Designing a nanobody against formate dehydrogenase

The target, formate dehydrogenase from a Gammaproteobacteria bacterium: MTRPVKMINQIALNMSANGSHDEVALQVAQHLEKFWTGTMKTRVIKQCSIENTEFSLISRKALHYLEAMQKAKPS

The starting nanobody, numbered sequentially along its chain: DVQLVESGGGLVQAGGSLGLSCAASGTISSSNVRGWYRQAPGKQREMVATSTSGGLIDYADSAKGRFTISRDNAKNTVYLQMNSLKPEDTAVYYCNYEVITRRGTLLSYWGQGTQVTVSS

Co-folded model of the target and the binder:
Amino acid sequence: MTRPVKMINQIALNMSANGSHDEVALQVAQHLEKFWTGTMKTRVIKQCSIENTEFSLISRKALHYLEAMQKAKPS
Amino acid sequence: DVQLVESGGGLVQAGGSLGLSCAASGTISSSNVRGWYRQAPGKQREMVATSTSGGLIDYADSAKGRFTISRDNAKNTVYLQMNSLKPEDTAVYYCNYEVITRRGTLLSYWGQGTQVTVSS
């Protein structure tokens, strides 16, 4: 079973050479926003809020940006 | 434009406590990532703590168990309570607000910094 934390950490690793820490974190968040379902995004943000030690630093920052993207949407 | 006003820095003895605050002036989205960073002389700036409006919080390993980030969205303010301070916590502390716009663009605002000095 592929856990969301392992998926995000791999995505962040694959993008890590693309720019600075915050630029890569934003790119990861944009990828999740584009390709992940609302349920997957909500689940992974909640997992990070309960326990974040398995998430890489870039992945944690990406989830901060992803959460901000959800809050910026019209409701 | 948005301006960040930091306060609460100063000189404190090792083992002591200090509270920092940073208020944003101007209009800023409630959907923001707020953080505290620090930079000691000759070192790179490092993250200390971050907080989102949705309740995600992260701490640097050096801060866990000693520092607490909190926020007051109504006042557009972020706080850092620092306990059990050590001389290695001596640095200029900066607050940071990051906003994701509706177009998905990142806007980043920084304070001018406040000096924290911990004497042995």

All structures and binding outcomes here are computational estimates, and none has been measured.

1. What is the expected binding outcome of Ser31→Asn, at a binder CDR1 position that rests against the target's Lys71? Probably diminished binding. Asn31 keeps that contact, touches the target's Ala68 and hydrogen-bonds to its backbone. The added contacts do not explain the decline, and the starting design remains the incumbent.

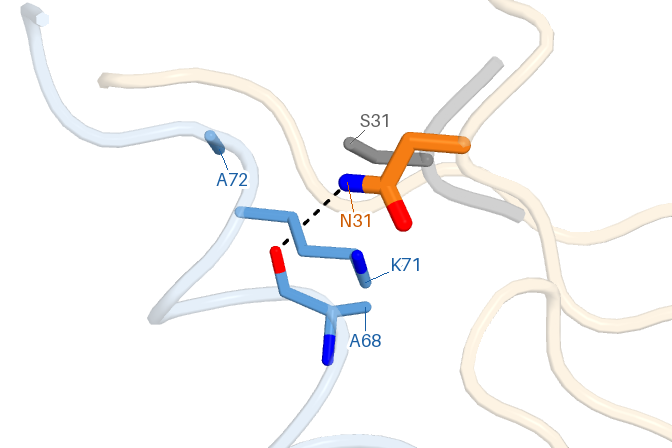
Ser31→Asn beside the target's Ala68, Lys71 and Ala72, with the old side chain gray, the new one orange and target residues blue. Only one of the repeated predictions is pictured each time, with dashes for its possible hydrogen bonds; the discussion ignores those that don't recur across predictions.

2. Does Ser31→Ile + Gly54→Tyr + Asp58→Tyr + Glu98→Lys affect binding? On the target, Ser31 touches Lys71, the Gly54 backbone hydrogen-bonds to Glu67, Asp58 bonds to Asn52 and Arg60, and Glu98 to Lys61 and Tyr65. It seems to: predicted binding weakens sharply, and no reliable pose emerges. Removing both acidic salt-bridge partners is a plausible cause, but the four mutations cannot be judged separately.

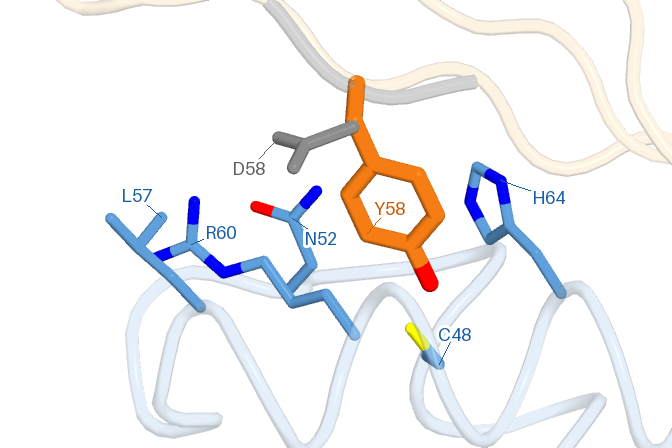
Asp58→Tyr, laid onto the earlier design's pose, near the target's Asn52, Arg60 and His64.

3. Does the Gly54→Glu variant, which alters the CDR2 glycine whose backbone bonds to the target's Glu67, lose affinity? Yes, it is predicted to. Glu54 forms a salt bridge with the target's Lys71, but the backbone bond disappears and the new carboxylate sits against that of Glu67. Repulsion and the lost bond may outweigh the new ion pair.

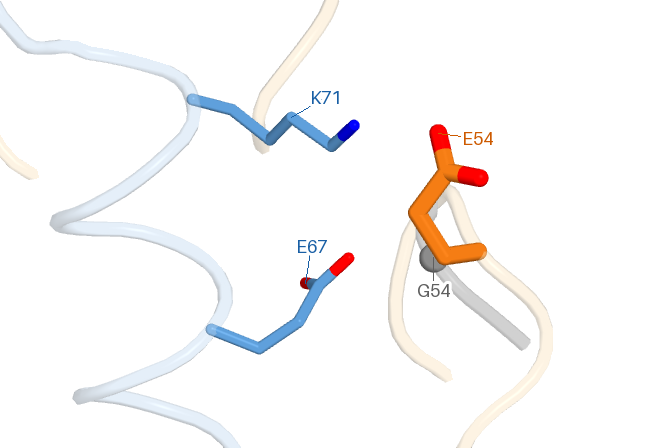
Gly54→Glu with the target's Glu67 and Lys71.

4. What is expected of Gly54→His + Asp58→Lys + Ile100→Leu + Leu106→Lys? Gly54 bonds to the target's Glu67 and Asp58 to its Asn52 and Arg60. In CDR3, Ile100 lies on the target's Tyr65, Ala68 and Met69, and Leu106 on Tyr65. Binding is probably much diminished, with no dependable pose. Lysines facing a positive arginine and replacing a hydrophobic contact are both suspects, though neither is tested alone.

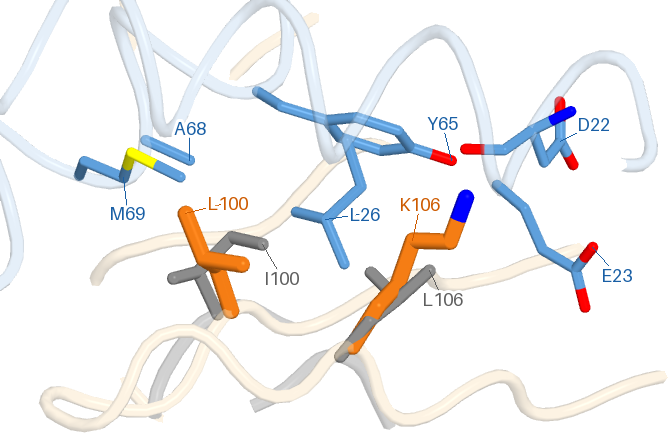
Ile100→Leu + Leu106→Lys, laid onto the earlier design's pose, near the target's Leu26, Tyr65, Ala68 and Met69.

5. Does Gly55→Thr, at a CDR2 position with no lasting target contact, change how the nanobody binds? It seems to: predicted binding improves, and this design becomes the incumbent. Thr55 hydrogen-bonds to the target's Glu67 through both backbone and side chain. The binder's Leu56 backbone also engages Glu67, while Gly54 lets go. A hydroxyl and backbone amides suit a carboxylate, so a better grip on Glu67 likely explains the gain.

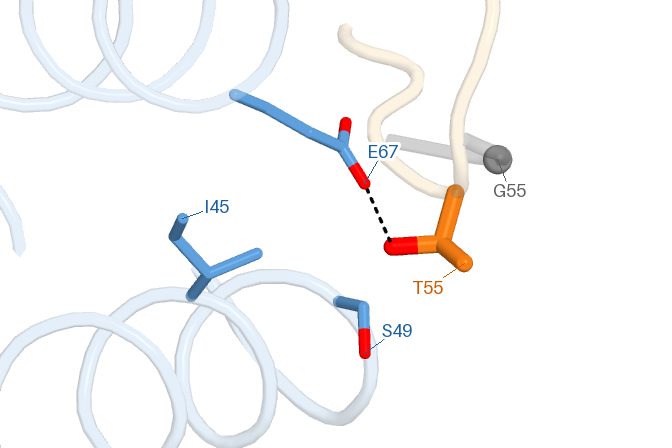
Gly55→Thr with the target's Ile45, Ser49 and Glu67.

6. Does Ser31→Ala + Thr55→Ile + Leu56→Glu + Glu98→His cost affinity? In the incumbent, Ser31 meets the target's Ala68 and Ala72, Thr55 holds its Glu67, Leu56 nestles among its Ile45, Cys48, Ser49, Leu63, His64 and Glu67, and Glu98 bonds to its Lys61 and Tyr65. Yes, the predicted loss is large. The nanobody adopts another pose, with Ile55 and Glu56 at the target's Gln27, Ala31 at its Asp22 and Glu23, and His98 at its Met69. Several anchors probably fail together.

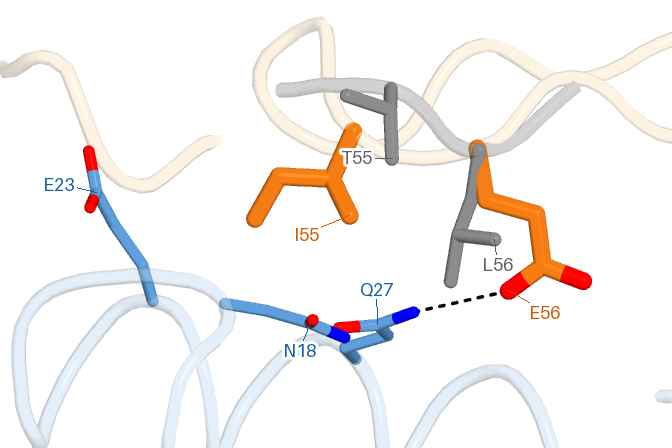
Leu56→Glu + Thr55→Ile, with the old binder laid onto the new pose, near the target's Asn18, Glu23 and Gln27.

7. What is the expected outcome of Gly104→Leu, where the CDR3 backbone hydrogen-bonds to the target's Gln30? Probably unchanged binding. Leu104 keeps the bond and reaches the target's Met69, while the binder's Ser31 loses its bond to the target's Ala68 backbone. These changes may offset each other, and the incumbent stays.

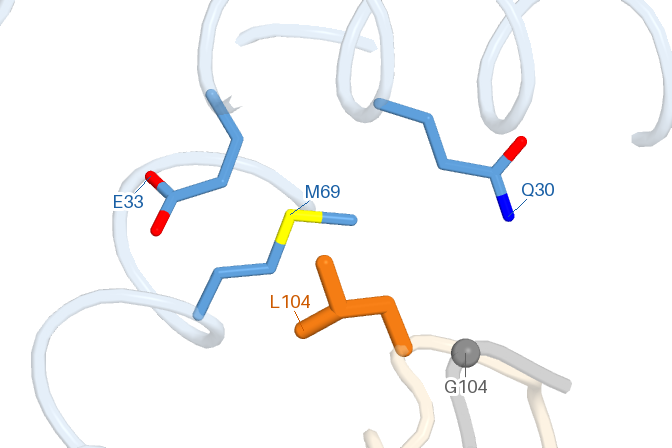
Gly104→Leu with the target's Gln30, Glu33 and Met69.

8. Does Thr52→His matter, given that this CDR2 threonine lies against the target's His64 and Glu67 and hydrogen-bonds to the latter? It seems to: predicted binding weakens greatly, leaving no trustworthy pose. An imidazole ring is probably too bulky to fit so close to the target's helix, and it cannot simply take over the hydroxyl's bond.

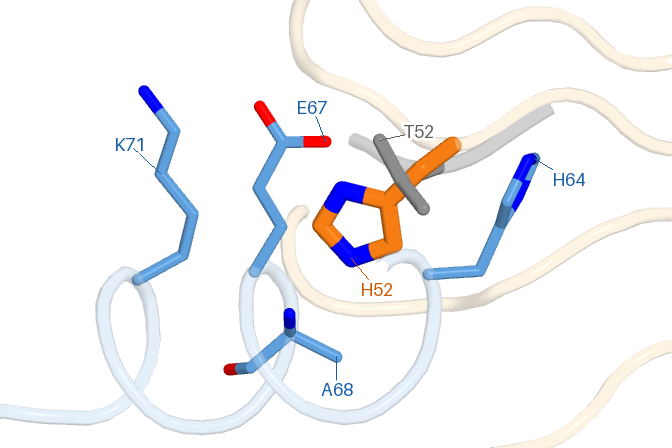
Thr52→His with the target's His64, Glu67, Ala68 and Lys71.

9. Does the Ser30→Asp + Thr52→Ser + Ile57→Thr + Gly104→Leu variant lose affinity? On the target, Ser30 only grazes Ala72 and Ile57 brushes Asn52 and His64, while Thr52 bonds to Glu67 and Gly104 to Gln30. No, it is predicted to gain affinity, and all four mutations pass into the new incumbent. Ser52 keeps the Glu67 bond, Leu104 adds contact with the target's Glu33 and Met69, and Asp30 and Thr57 touch little or nothing. Gly104→Leu was about neutral alone, so the gain probably needs at least one of the others.

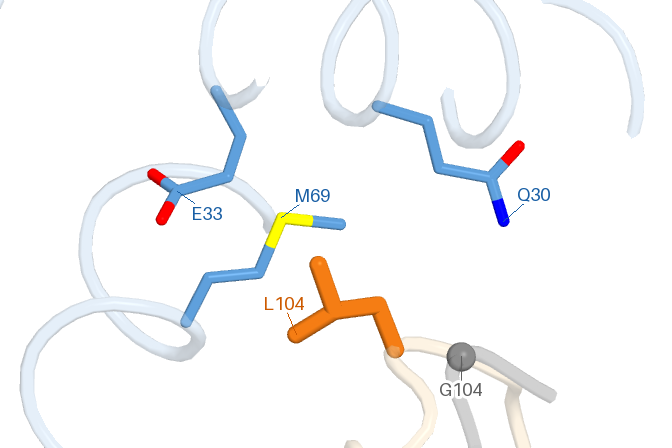
Gly104→Leu beside the target's Gln30, Glu33 and Met69.

10. What is the expected outcome of Val33→Ala + Leu56→Ile + Asp58→Ser + Leu106→Phe? Val33 touches the target's His64 and Tyr65, Leu56 fills the patch around its Ile45 and Leu63, Asp58 bonds to its Asn52 and Arg60, and Leu106 rests on Tyr65. Probably much diminished binding. Ala33 no longer reaches Tyr65, Ile56 misses Ile45 and His64, and Ser58 offers Arg60 only an uncharged hydrogen bond. Phe106 adds the target's Leu26, but the combined losses appear to dominate.

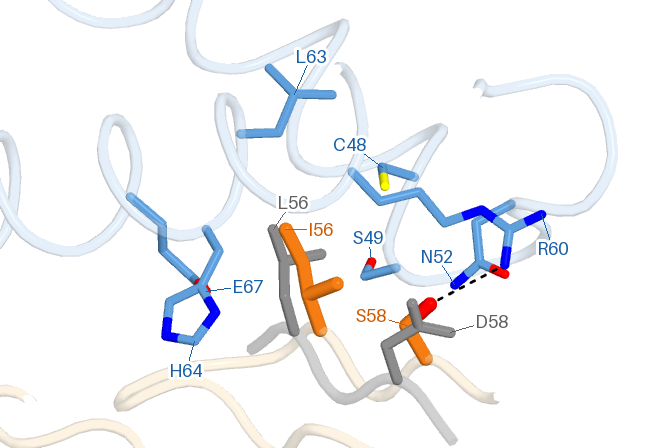
Leu56→Ile + Asp58→Ser with the target's Cys48, Ser49, Asn52, Arg60, Leu63 and His64.

11. Does Leu56→Ala affect binding, when the leucine contacts the target's Ile45, Cys48, Ser49, Leu63 and His64 and its backbone bonds to Glu67? It seems to: predicted binding weakens. Ala56 reaches only Ser49. The binder's Thr55 also releases Glu67, and its Thr50 loses a bond to His64, although Ser53 and Gly54 make new backbone bonds. Leucine apparently both fills this largely hydrophobic patch and positions the loop.

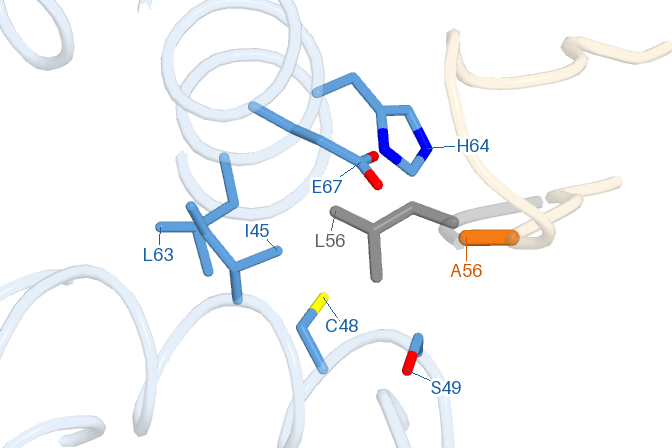
Leu56→Ala with the target's Ile45, Cys48, Ser49, Leu63, His64 and Glu67.

12. Is affinity lost with Ser31→Tyr, where the serine now rests on the target's Lys71 and Ala72? Yes, according to the prediction. Tyr31 touches the same residues, so the contacts offer no clear explanation. Since asparagine also fared worse, the position may prefer a small side chain.

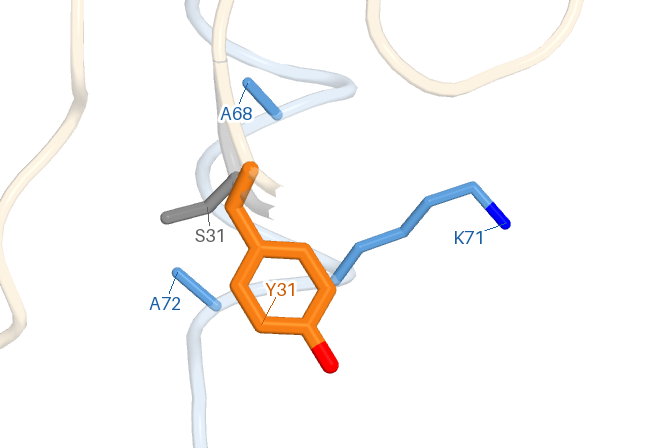
Ser31→Tyr with the target's Ala68, Lys71 and Ala72.

13. What is expected of Leu56→Tyr, which puts an aromatic ring into the patch between the target's Ile45 and His64? Probably diminished binding. Tyr56 keeps most of leucine's neighbours and hydrogen-bonds to the target's Arg60 backbone, but loses Ile45 and the backbone bond to Glu67. The binder's Thr55 side-chain bond and Asp58 salt bridge also go. With both alanine and tyrosine falling short, the site seems to reward fit more than bulk.

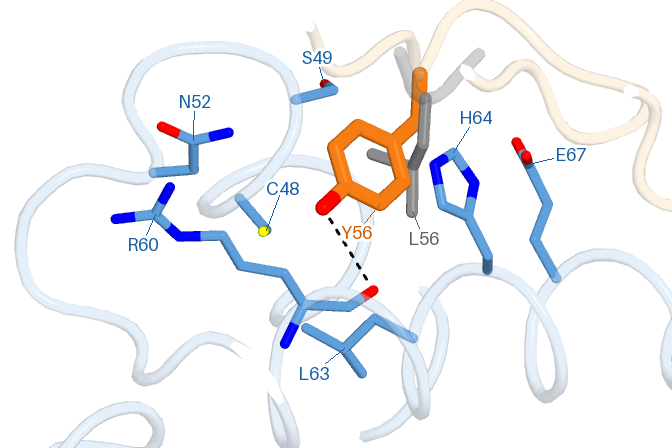
Leu56→Tyr with the target's Cys48, Ser49, Arg60, Leu63, His64 and Glu67.

14. Does Ser53→Lys, at a CDR2 position that just skims the target's Glu67, Ala68 and Lys71, affect binding? It doesn't appear to in the prediction, so the incumbent stays. Lys53 leans on Ala68 without forming a salt bridge to Glu67. Neighbouring binder residues pick up contacts to no net benefit, which suggests a tolerant position at the rim.

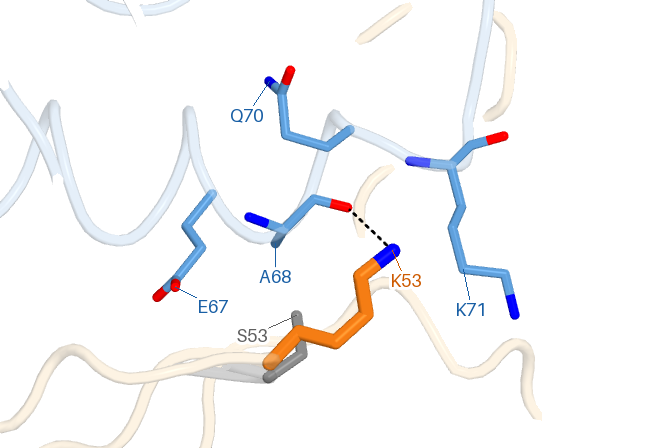
Ser53→Lys with the target's Glu67, Ala68, Gln70 and Lys71.

15. Does Ile100→Phe cost affinity, given that the isoleucine lies on the target's Tyr65, Ala68 and Met69? No, predicted affinity is about preserved, and the incumbent is kept. Phe100 holds those contacts and adds the target's Leu26, while the binder's Leu104 loses its backbone bond to the target's Gln30. This hydrophobic surface seems to accept either side chain.

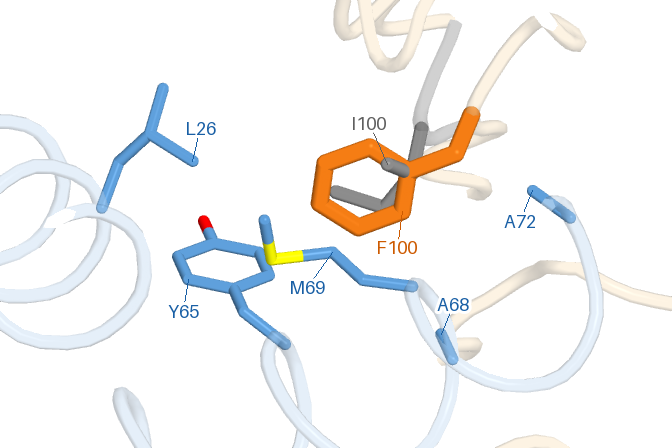
Ile100→Phe with the target's Leu26, Tyr65, Ala68 and Met69.

16. What is the expected outcome of Asp58→Phe, replacing the CDR2 residue that hydrogen-bonds to the target's Asn52 and forms a salt bridge with its Arg60? Probably much diminished binding. Phe58 lies against the target's Cys48, Asn52, Arg60 and His64, but makes neither polar bond. The binder's Lys64 is no longer close to the like-charged Arg60, yet neither that relief nor the broader contact seems to replace the carboxylate.

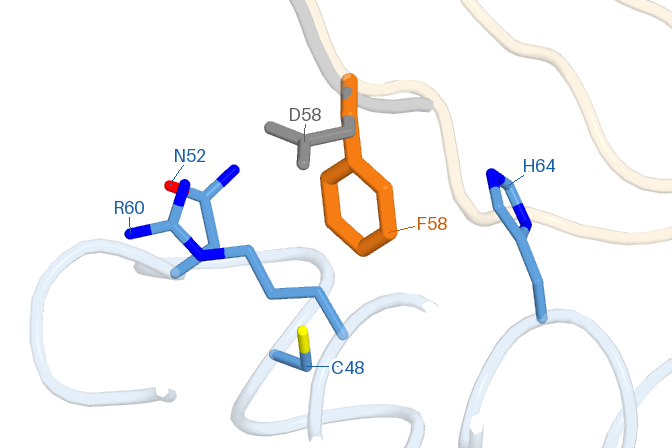
Asp58→Phe with the target's Cys48, Asn52, Arg60 and His64.

17. Does Asp58→Tyr, exchanging that same partner of the target's Asn52 and Arg60 for a ring with a hydroxyl, affect binding? It seems to: predicted binding weakens sharply. Tyr58 rests on the target's Leu57 and Arg60 without a hydrogen bond or salt bridge. Both aromatic results point to a need for aspartate's charge and compact shape, and this one suggests that Asp58→Tyr contributed to the loss in design 2.

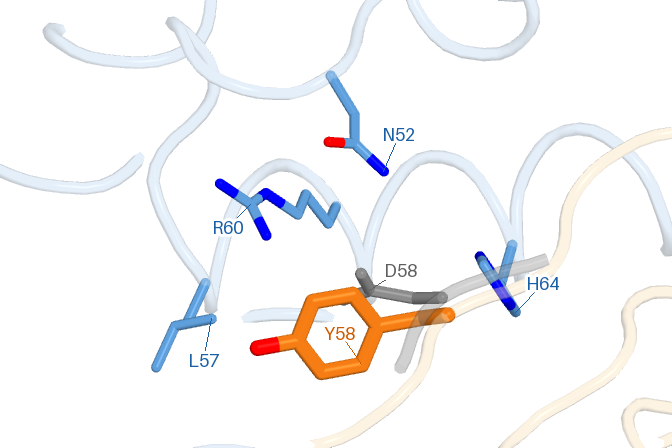
Asp58→Tyr with the target's Asn52, Leu57, Arg60 and His64.

18. Does the Arg34→Met variant, altered at a CDR1 position with no persistent target contact, lose affinity? No, it is predicted to gain affinity and becomes the incumbent. Met34 makes no steady contact either. Instead the binder's Ser31 regains its bond to the target's Ala68 backbone, and Leu56 and Asp58 settle against the target's Glu67 and Arg60. The effect is presumably indirect, perhaps through better support for the loops, but the contacts do not establish the cause.

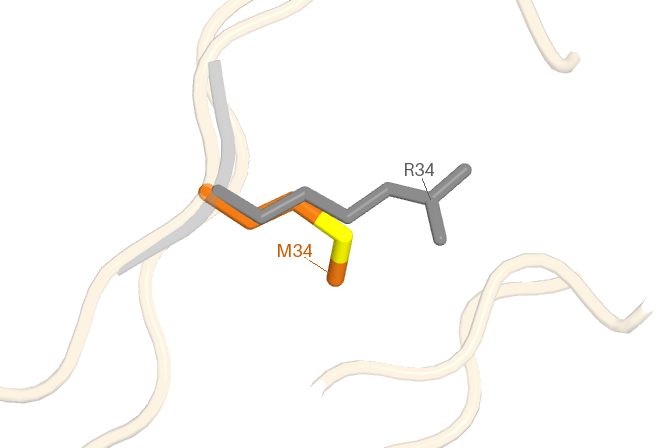
Arg34→Met, with no target residue close enough to be drawn.

The best design overall is design 18, which carries Ser30→Asp + Arg34→Met + Thr52→Ser + Gly55→Thr + Ile57→Thr + Gly104→Leu. It is predicted to bind far better than the starting nanobody, with a confidently modelled interface.

Its sequence: DVQLVESGGGLVQAGGSLGLSCAASGTISDSNVMGWYRQAPGKQREMVATSSSGTLTDYADSAKGRFTISRDNAKNTVYLQMNSLKPEDTAVYYCNYEVITRRLTLLSYWGQGTQVTVSS

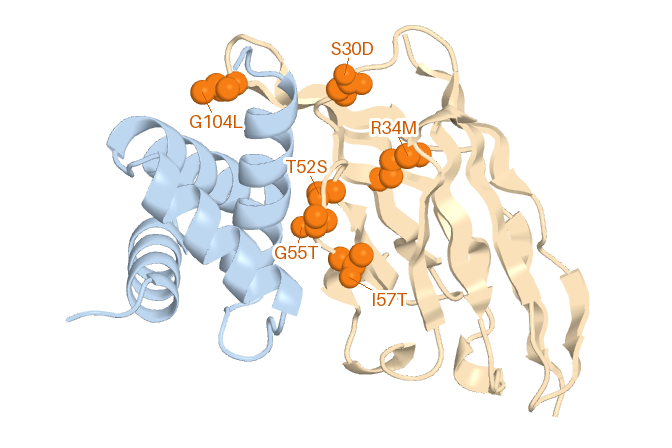
The whole final complex, with the target pale blue, the binder pale orange and side chains that differ from the start as orange spheres.

What does this target want from a binder? The predictions favor a closely fitted CDR2, with aspartate at 58 for the target's Arg60 and Asn52, leucine at 56 for the patch around its Ile45 and Leu63, and small hydroxyl side chains at 52 and 55 for its Glu67. They also favor a small residue at binder position 31, and methionine over arginine at 34.

In the final model, the binder's Val33, Ile100, Leu104 and Leu106 cover the target's Tyr65 and Met69. The binder's Glu98 and Tyr37 hold the target's Lys61, and its Thr50 bonds to the target's His64. Of these, only positions 100 and 104 are varied alone, and both tolerate a larger hydrophobic side chain.

The predictions disfavor aromatic rings at binder positions 31, 52, 56 and 58, trimming Leu56 to alanine, and an acid at 54 beside the target's Glu67. Added contacts count for little in these models when they displace the salt bridge to Arg60 or the hydrogen bonds to Glu67.